Replacements in a minibinder against NreC

The target is the two-component system response regulator NreC from Hydrotalea.

Target sequence: MYRFVMVDDHYRTHWRFRDFFIERTDFVMEKACYSAYEFLVYIKDLELEKKPLPDLLVIDINMPIADGASLAHYMKIFYPNIKILILTVHDHEENLFNATLCLADGFLMKPFFEDLIIDAFQRIMNGEEFYLDPRTTLPYPTIIEESLVYREERIRNVNPFNYSELERKYLIFHVMGLANQRIAYLLDLSVEEVKKLHEHMVIKTGVNKLPKISEDSNLRNFSISHNLARMADFRAFLTK

Starting binder: MDDENYTEEENKAFVKFLQELFDVVEEYVNSNGKMSPEELDEKQDALFEKYPISPEDAKFLRFYMFMLARA

Structure prediction before any mutation:
Amino acid sequence: MYRFVMVDDHYRTHWRFRDFFIERTDFVMEKACYSAYEFLVYIKDLELEKKPLPDLLVIDINMPIADGASLAHYMKIFYPNIKILILTVHDHEENLFNATLCLADGFLMKPFFEDLIIDAFQRIMNGEEFYLDPRTTLPYPTIIEESLVYREERIRNVNPFNYSELERKYLIFHVMGLANQRIAYLLDLSVEEVKKLHEHMVIKTGVNKLPKISEDSNLRNFSISHNLARMADFRAFLTK
Amino acid sequence: MDDENYTEEENKAFVKFLQELFDVVEEYVNSNGKMSPEELDEKQDALFEKYPISPEDAKFLRFYMFMLARA
Repeated sequence: MYRFVMVDDHYRTHWRFRDFFIERTDFVMEKACYSAYEFLVYIKDLELEKKPLPDLLVIDINMPIADGASLAHYMKIFYPNIKILILTVHDHEENLFNATLCLADGFLMKPFFEDLIIDAFQRIMNGEEFYLDPRTTLPYPTIIEESLVYREERIRNVNPFNYSELERKYLIFHVMGLANQRIAYLLDLSVEEVKKLHEHMVIKTGVNKLPKISEDSNLRNFSISHNLARMADFRAFLTK
Repeated sequence: MDDENYTEEENKAFVKFLQELFDVVEEYVNSNGKMSPEELDEKQDALFEKYPISPEDAKFLRFYMFMLARA
């Protein structure tokens, strides 16, 4: 029996998935999390109590605060054995691009059919490389190829020894979502210098090759997923 | 001019808030299960009342600080 956790801020999605699996013996919904934060605390609590981790994580890509792609990427880096199914409301190219970029194991759109959900779960746990929603009209081969090209370029740019202390400080404070005035104070820079540093980092990481509207989220995801924003450094950087 | 200019005292208070929030998260992570998730939430909520932080910013900081505080 595989154990899965649902992460979605809408209670009706949780209720529907619970209803789909209530009589099944192959999958059990072990936890409903209404935010990415609630889920991270849940996983950490399992680790601290030395309890088994879930087999499958089902994540709504469009959550407030932290998008599901960022959470998925984090989980793949630090919990690589947990399979990830991304859910979305819209068959949008950016959502598929982000799902493949974050190494998700599958992608499904609302509305959900019970048979489709069960098939997706079974195929993912049987080791299918990437479960693709059969209802999509997106040009998946093109989108998948584009995300792989970007990922290859991103890997070349992730050597942590190529980033200065100032650059690493900026990335940590950017991840925290601090306003430019706050970052300027912490770095002993002007706000204008912080804005220039941001532009420099977006180019250096390769995030500038992605849509501008997603720039902050993409830089944050890059910094976390490649361990360029580390908490050990955060405390030291605050002691000025 | 940036409309979000802060005084030196406001900046120091914000740094102290960040340090105290990190201390709570670190206490939880290093507790070996002795600190419950409910205790974590209570201590964080007390900090958000002590410091003038918007509810949305509080949720954002809470999430990413916890994500970075991986043991």

All structures and binding outcomes here are computer predictions, not measurements.

1. With the starting design as the baseline, E4N/V29L/F60L/R62N left predicted affinity about level and was not kept. In the binder's third helix, Phe60 had lain against target Ile65, Met176, Gly177 and Arg220. The smaller leucine reached only Ile65, but binder Tyr64 picked up Met176 and Gly177, perhaps compensating. Asn62 met target Tyr37 as arginine had, suggesting that this contact needed no charge.

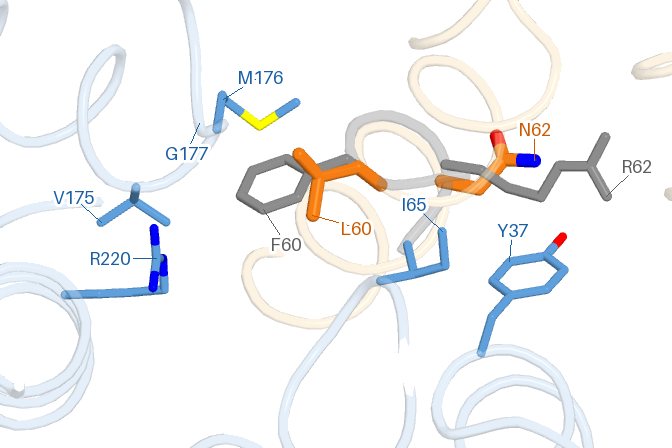
F60L and R62N near target Tyr37, Ile65 and Met176, with old side chains gray, new ones orange and target residues blue. In every panel, a dashed line is a polar contact in that particular model; the text goes by what most predictions agree on, which may be fewer bonds.

2. E8M/F63V/Y64V/F66I probably left the binder holding the target far less tightly. Binder Phe63 had covered target Ala36, Tyr37, Leu40 and Ala66, and Phe66 had spanned Tyr37, Leu40, Val41 and Lys44. Their replacements retained only Tyr37. Val64 lost target Arg220 and Ile224, and Met8 lost a hydrogen bond to target Tyr185. Short, branched side chains plausibly left this largely nonpolar surface underfilled.

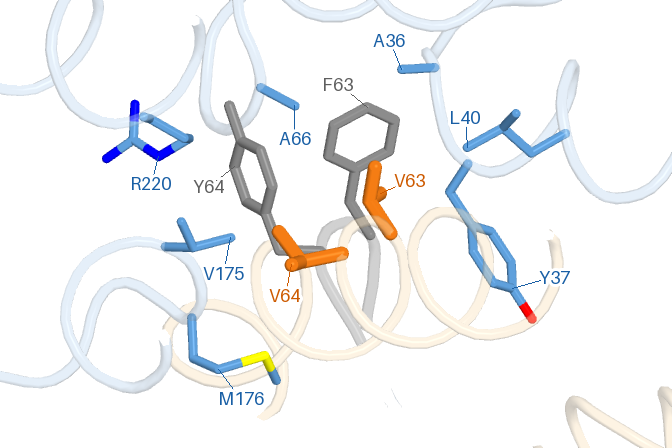
F63V and Y64V beside target Tyr37, Leu40, Val175 and Arg220.

3. E4M/L18F/R62L/A71N made predicted binding much weaker. In the binder's first helix, position 18 traded target Leu238 for Phe234, while binder Glu8 and Val15 lost target Tyr185. Leu62 still met target Tyr37. The rigid ring of Phe18 may have displaced the helix, although its effect was not isolated.

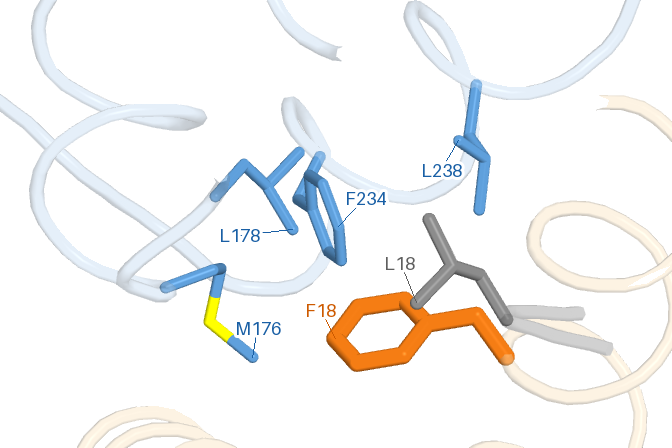
L18F among target Leu178, Phe234 and Leu238.

4. In silico, the affinity of E10S/N32F/L40W/A71G fell well below that of the starting design. Leu40, in the binder's second helix, had rested on target Val41; tryptophan instead hydrogen-bonded to target Tyr37. Binder Ser10 also gained a hydrogen bond, to target Arg182. However, binder Tyr28 lost target Leu48 and binder Met67 lost target Ile224, so the new polar contacts may have come at the cost of nonpolar fit.

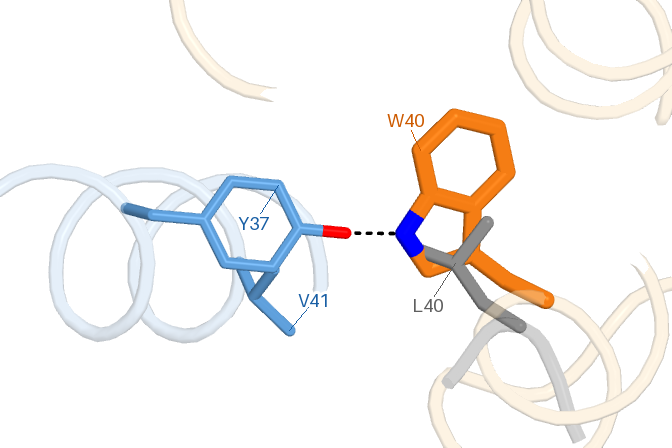
L40W beside target Tyr37 and Val41.

5. Against the same baseline, Y6W/F14Q/F22W/Y64K sharply lowered predicted affinity. No reliable bound arrangement emerged, so the new contacts could not be read. Binder Phe14 had covered target Leu178 and Arg182, and binder Tyr64 had lain against target Val175, Arg220 and Ile224. A lysine at 64 would put positive charge beside both nonpolar groups and an arginine, one plausible cause.

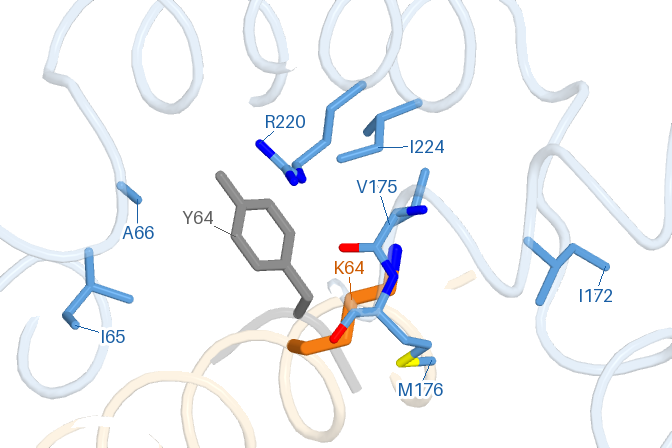
Y64K, laid onto the earlier design's pose, near target Val175, Arg220 and Ile224.

6. Q19R/Y28W/D57E/A71P probably left the binder gripping the target more tightly, and this became the best design so far. Binder Arg19 stayed against target Leu238 and added a hydrogen bond to the backbone of Lys240. Binder Asp57 had made no lasting contact, whereas glutamate, one carbon longer, formed a salt bridge with target Arg182. Trp28 preserved tyrosine's contacts with target Lys44 and Leu48, and Pro71 had no stable partner. Extra reach at 19 and 57 may explain the gain.

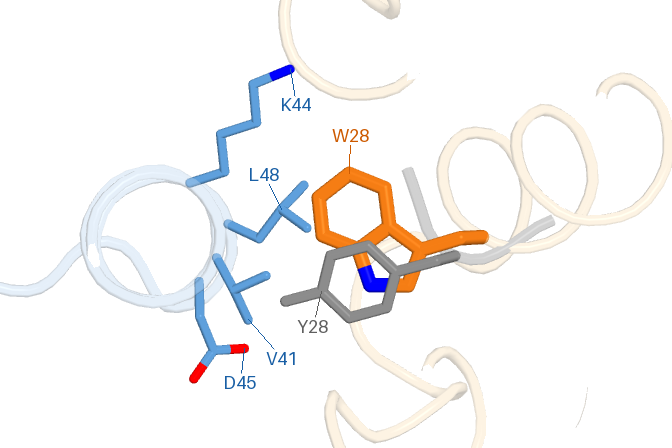
Y28W beside target Val41, Lys44, Asp45 and Leu48.

7. W28V/D41F/Y64E/R70V made modelled binding far weaker than in design 6, and the complex could not be placed reliably. The replacements removed the binder's tryptophan from target Lys44 and Leu48, along with the side chains that had hydrogen-bonded to target Tyr37 (binder Asp41) and Tyr74 (binder Arg70). Position 64 again received a charge, now negative, which might be costly beside target Val175 and Met176.

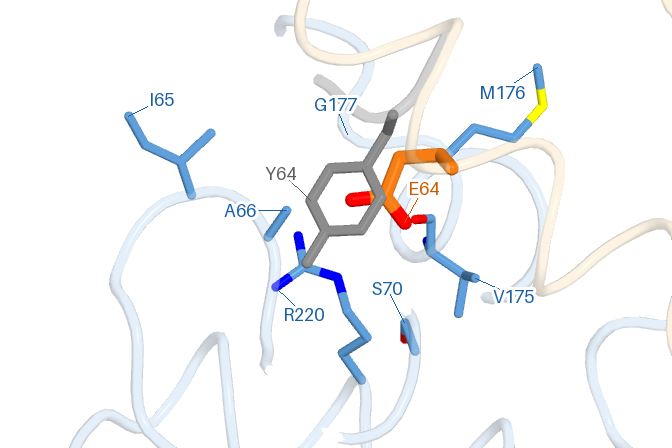
Y64E near target Val175, Met176 and Arg220.

8. In silico, the affinity of D3P/E8Q/K12R/M67A was on par with the best design so far, which stayed in place. Binder Ala67 gave up methionine's contact with target Leu40, yet still touched Tyr74 and kept its backbone hydrogen bonds to target Lys44 and Tyr74. The backbone may therefore have mattered more than the long side chain. Binder Pro3 lost a salt bridge to target Lys195 and Gln8 lost target Tyr185, without evident net cost.

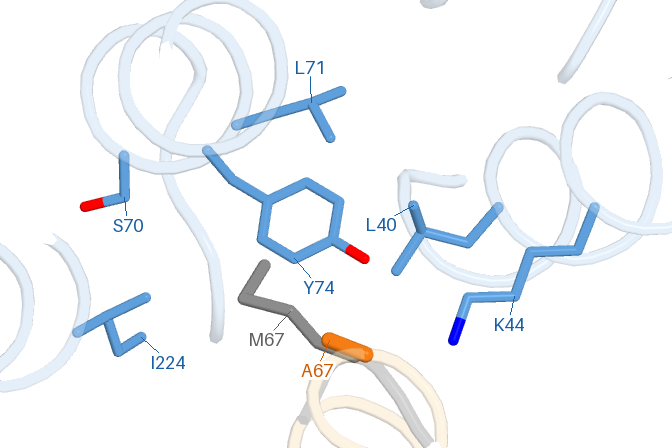
M67A near target Leu40, Lys44 and Tyr74.

9. Relative to design 6, M1K/F22Y/F60Y/R62F kept predicted affinity near baseline and was set aside. Binder Tyr22 retained target Met231 and Arg235 but lost Phe234, while the rings at 60 and 62 preserved contact with target Ile65 and Tyr37, respectively. Binder Asp23 and Glu26 lost their salt bridges to target Arg235, hinting that these were dispensable here.

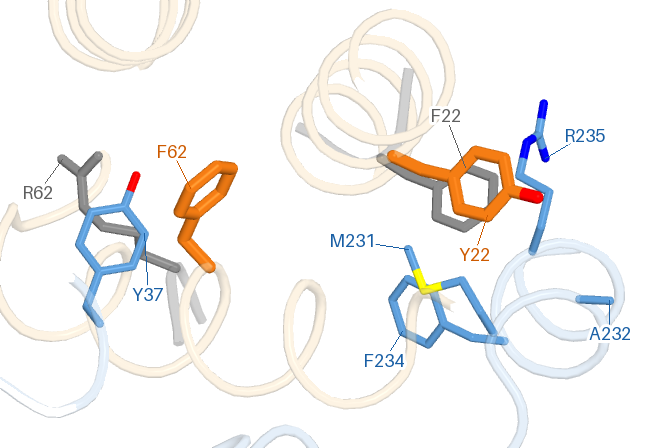
F22Y and R62F with target Tyr37, Met231, Phe234 and Arg235.

10. Y6Q/V15L/F22W/F66W probably left the binder much more loosely bound. Both tryptophans touched the same target residues as the phenylalanines before them, so their contacts did not explain the drop. The losses lay mainly toward the binder's N-terminus: Gln6 gave up target Gln181 and Arg182, Leu15 only grazed the target, and Glu8 left target Tyr185. Added bulk may have shifted the first helix.

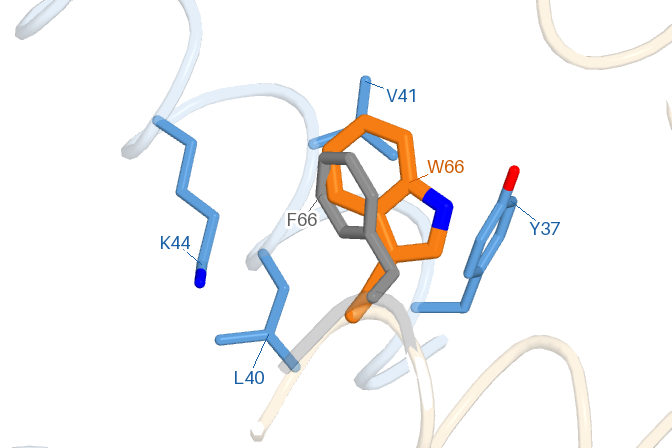
F66W against target Tyr37, Leu40, Val41 and Lys44.

11. F14L/F60I/F66L/R70Q made predicted binding stronger and was carried forward as the best design so far. The smaller side chains preserved their coverage: Leu14 on target Leu178 and Arg182, Leu66 on target Tyr37, Leu40, Val41 and Lys44, and Ile60 on target Ile65, now with Gly177. Leucine thus kept the reach that isoleucine at 66 had lacked in design 2. Gln70 stayed on target Phe78 but lost the hydrogen bond to Tyr74. Binder Glu10 and Asn11 gained hydrogen bonds with target Arg182, perhaps reflecting a better-seated first helix.

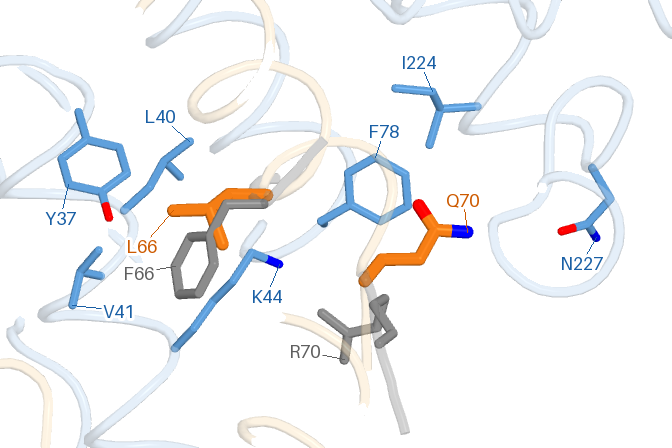
F66L and R70Q near target Tyr37, Leu40, Lys44 and Phe78.

12. In silico, the affinity of L18F/V25N/L40F/L68F declined steeply relative to design 11. The polar Asn25 lost target Met231, Phe18 again lost target Leu238, and Phe68 exchanged target Arg230 for Met176. Phe40 stayed on target Val41. Binder Val15 and Arg19 both lost target Lys240, suggesting that the larger rings had crowded the interface and moved the first helix.

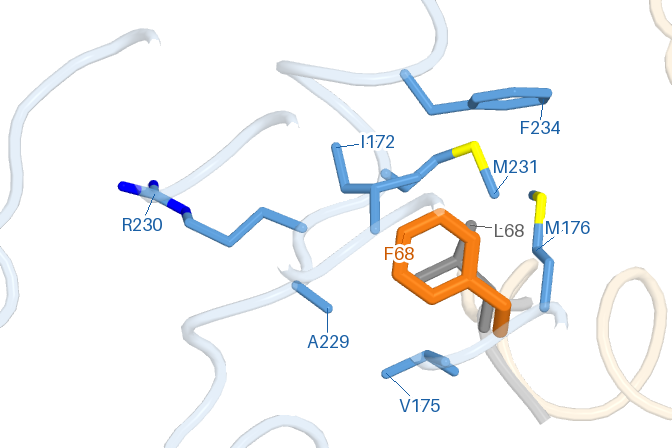
L68F among target Ile172, Met176, Ala229 and Met231.

13. With design 11 as the baseline, D2G/N32F/P37N/Y64Q left predicted affinity essentially unchanged and was not adopted. Binder Gln64 kept target Val175 and Met176 while losing Gly177 and Arg220. A ring was apparently optional there, and a neutral polar group tolerable. Binder Asn37 met target Val41 and Asp45 as proline had, and positions 2 and 32 remained peripheral.

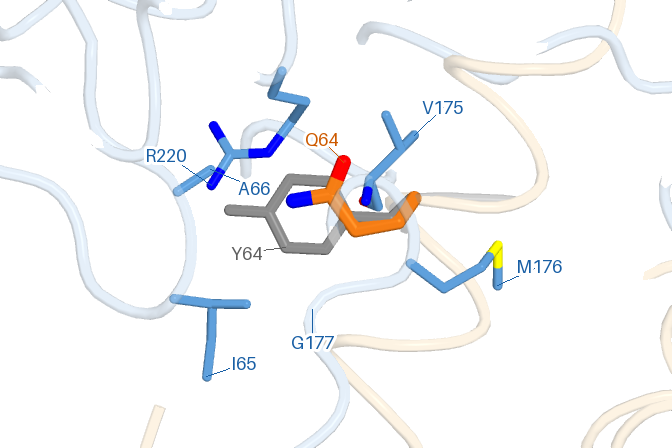
Y64Q near target Val175, Met176, Gly177 and Arg220.

14. Y6A/R19Q/I53M/I60Q probably left the binder attached less tightly. Binder Ala6 lost target Gln181 and Arg182, and Gln19 lost arginine's hydrogen bonds to the backbone of target Leu238 and Lys240. Binder Gln60 swapped nonpolar contact with target Ile65 for a hydrogen bond to its backbone. Met53 reached target Arg182, but binder Glu10 and Asn11 no longer bonded to it. Loosening both the loop at 6 and the first helix could account for the decline.

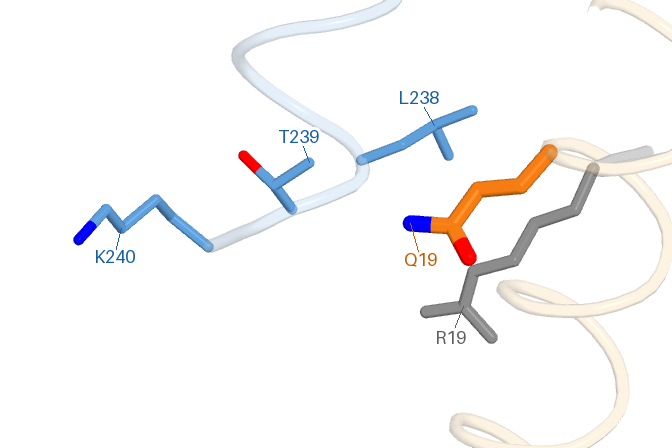
R19Q beside target Leu238, Thr239 and Lys240.

15. L18M/F22A/F63Y/Y64F made little difference to predicted binding, so design 11 stood. The flexible Met18 preserved leucine's contacts with target Leu178, Phe234 and Leu238. Tyr63 kept phenylalanine's partners and added a hydrogen bond to target Ser70, while Phe64 stayed on target Val175, Met176 and Arg220. Ala22 lost target Phe234 but still met Met231, so a large side chain seemed unnecessary there, unless the other replacements compensated.

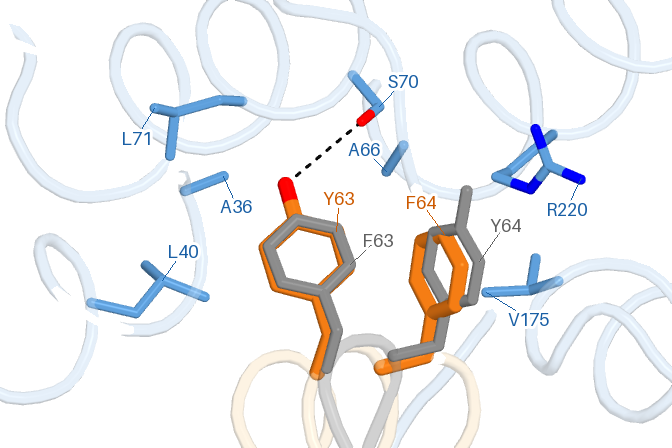
F63Y and Y64F near target Leu40, Ser70, Val175 and Arg220.

16. In silico, the affinity of W28Q/D41E/K59T/R62K declined relative to the best design so far. Binder Trp28 had spread across target Val41, Lys44, Asp45 and Leu48, whereas glutamine found no lasting partner. Binder Glu41 and Lys62 both lost target Tyr37, and binder Pro37 moved from target Val41 and Asp45 to Glu47. The binder appeared to have slid, possibly for want of the broad tryptophan ring.

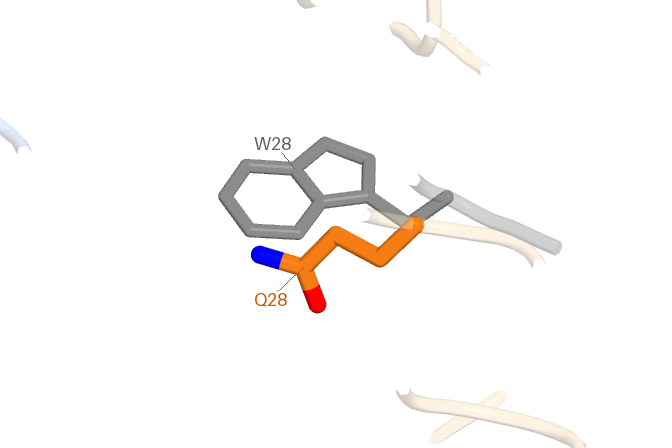
W28Q, with the old binder laid onto the new pose and no target residue close enough to be drawn.

17. Measured against design 11 in the model, F22M/E57Q/M67N/Q70V greatly lowered predicted affinity. The neutral Gln57 lost the salt bridge to target Arg182. Binder Asn67 lost its contact and backbone hydrogen bond with target Tyr74, and Val70 moved from target Phe78 to His73 and Ile77. Met22 retained all of phenylalanine's partners, making the lost charge pair and displaced C-terminus likelier causes.

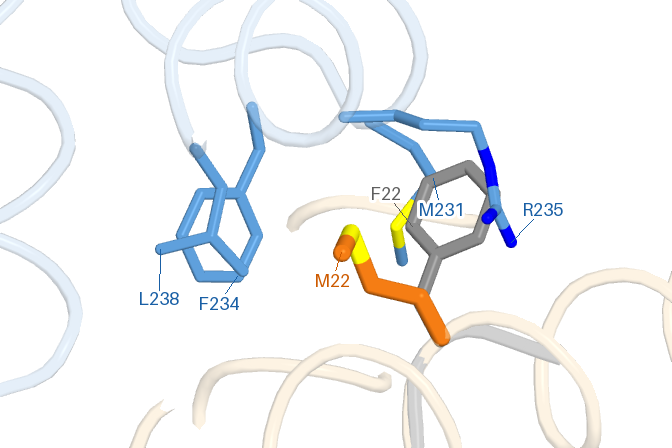
F22M, with the old binder laid onto the new pose, near target Met231, Phe234, Arg235 and Leu238.

Design 11 was the best overall, with stronger predicted binding than the start and a confidently modelled interface. It carried F14L/Q19R/Y28W/D57E/F60I/F66L/R70Q/A71P.

Final binder: MDDENYTEEENKALVKFLRELFDVVEEWVNSNGKMSPEELDEKQDALFEKYPISPEEAKILRFYMLMLAQP

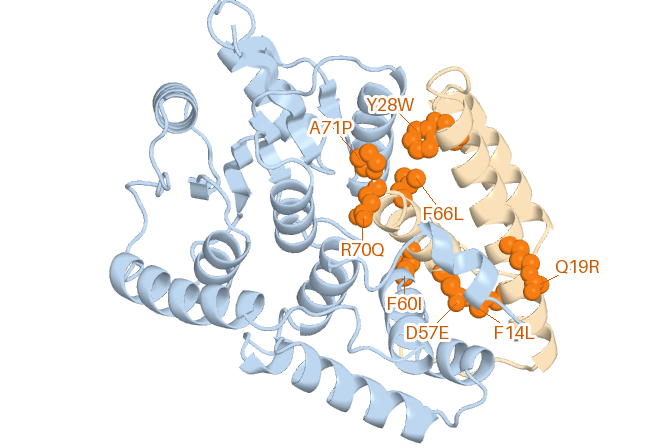
The final complex, with the target pale blue, the binder pale orange and side chains that differ from the start as orange spheres.

Because replacements always came in groups, preferences at single positions remain inferences. The predictions favor a largely nonpolar third helix: phenylalanine or tyrosine at binder position 63 and leucine at 66 against target Tyr37 and Leu40, isoleucine or another hydrophobic residue at 60 against target Ile65, and tyrosine, phenylalanine or glutamine at 64 against target Val175 and Met176. Binder Leu68 sits by target Ile172 and Met231, and position 67, as methionine or alanine, keeps a backbone hydrogen bond to target Tyr74.

In the first helix, the predictions favor leucine at 14 and leucine or methionine at 18 against target Leu178, with tryptophan at 28 over target Lys44 and Leu48. Around these, they favor binder Tyr6 at target Gln181 and Arg182, binder Glu57 paired with Arg182, and binder Arg19 reaching the target's C-terminal backbone.

Predicted binding was weaker in every design with a charge at binder position 64, an aromatic ring at 18, 40 or 68, tryptophan at 22 or 66, valine at 63, 64 or 70, isoleucine at 66, a smaller side chain at 28, or a replacement of Tyr6. These are the choices the predictions suggest avoiding.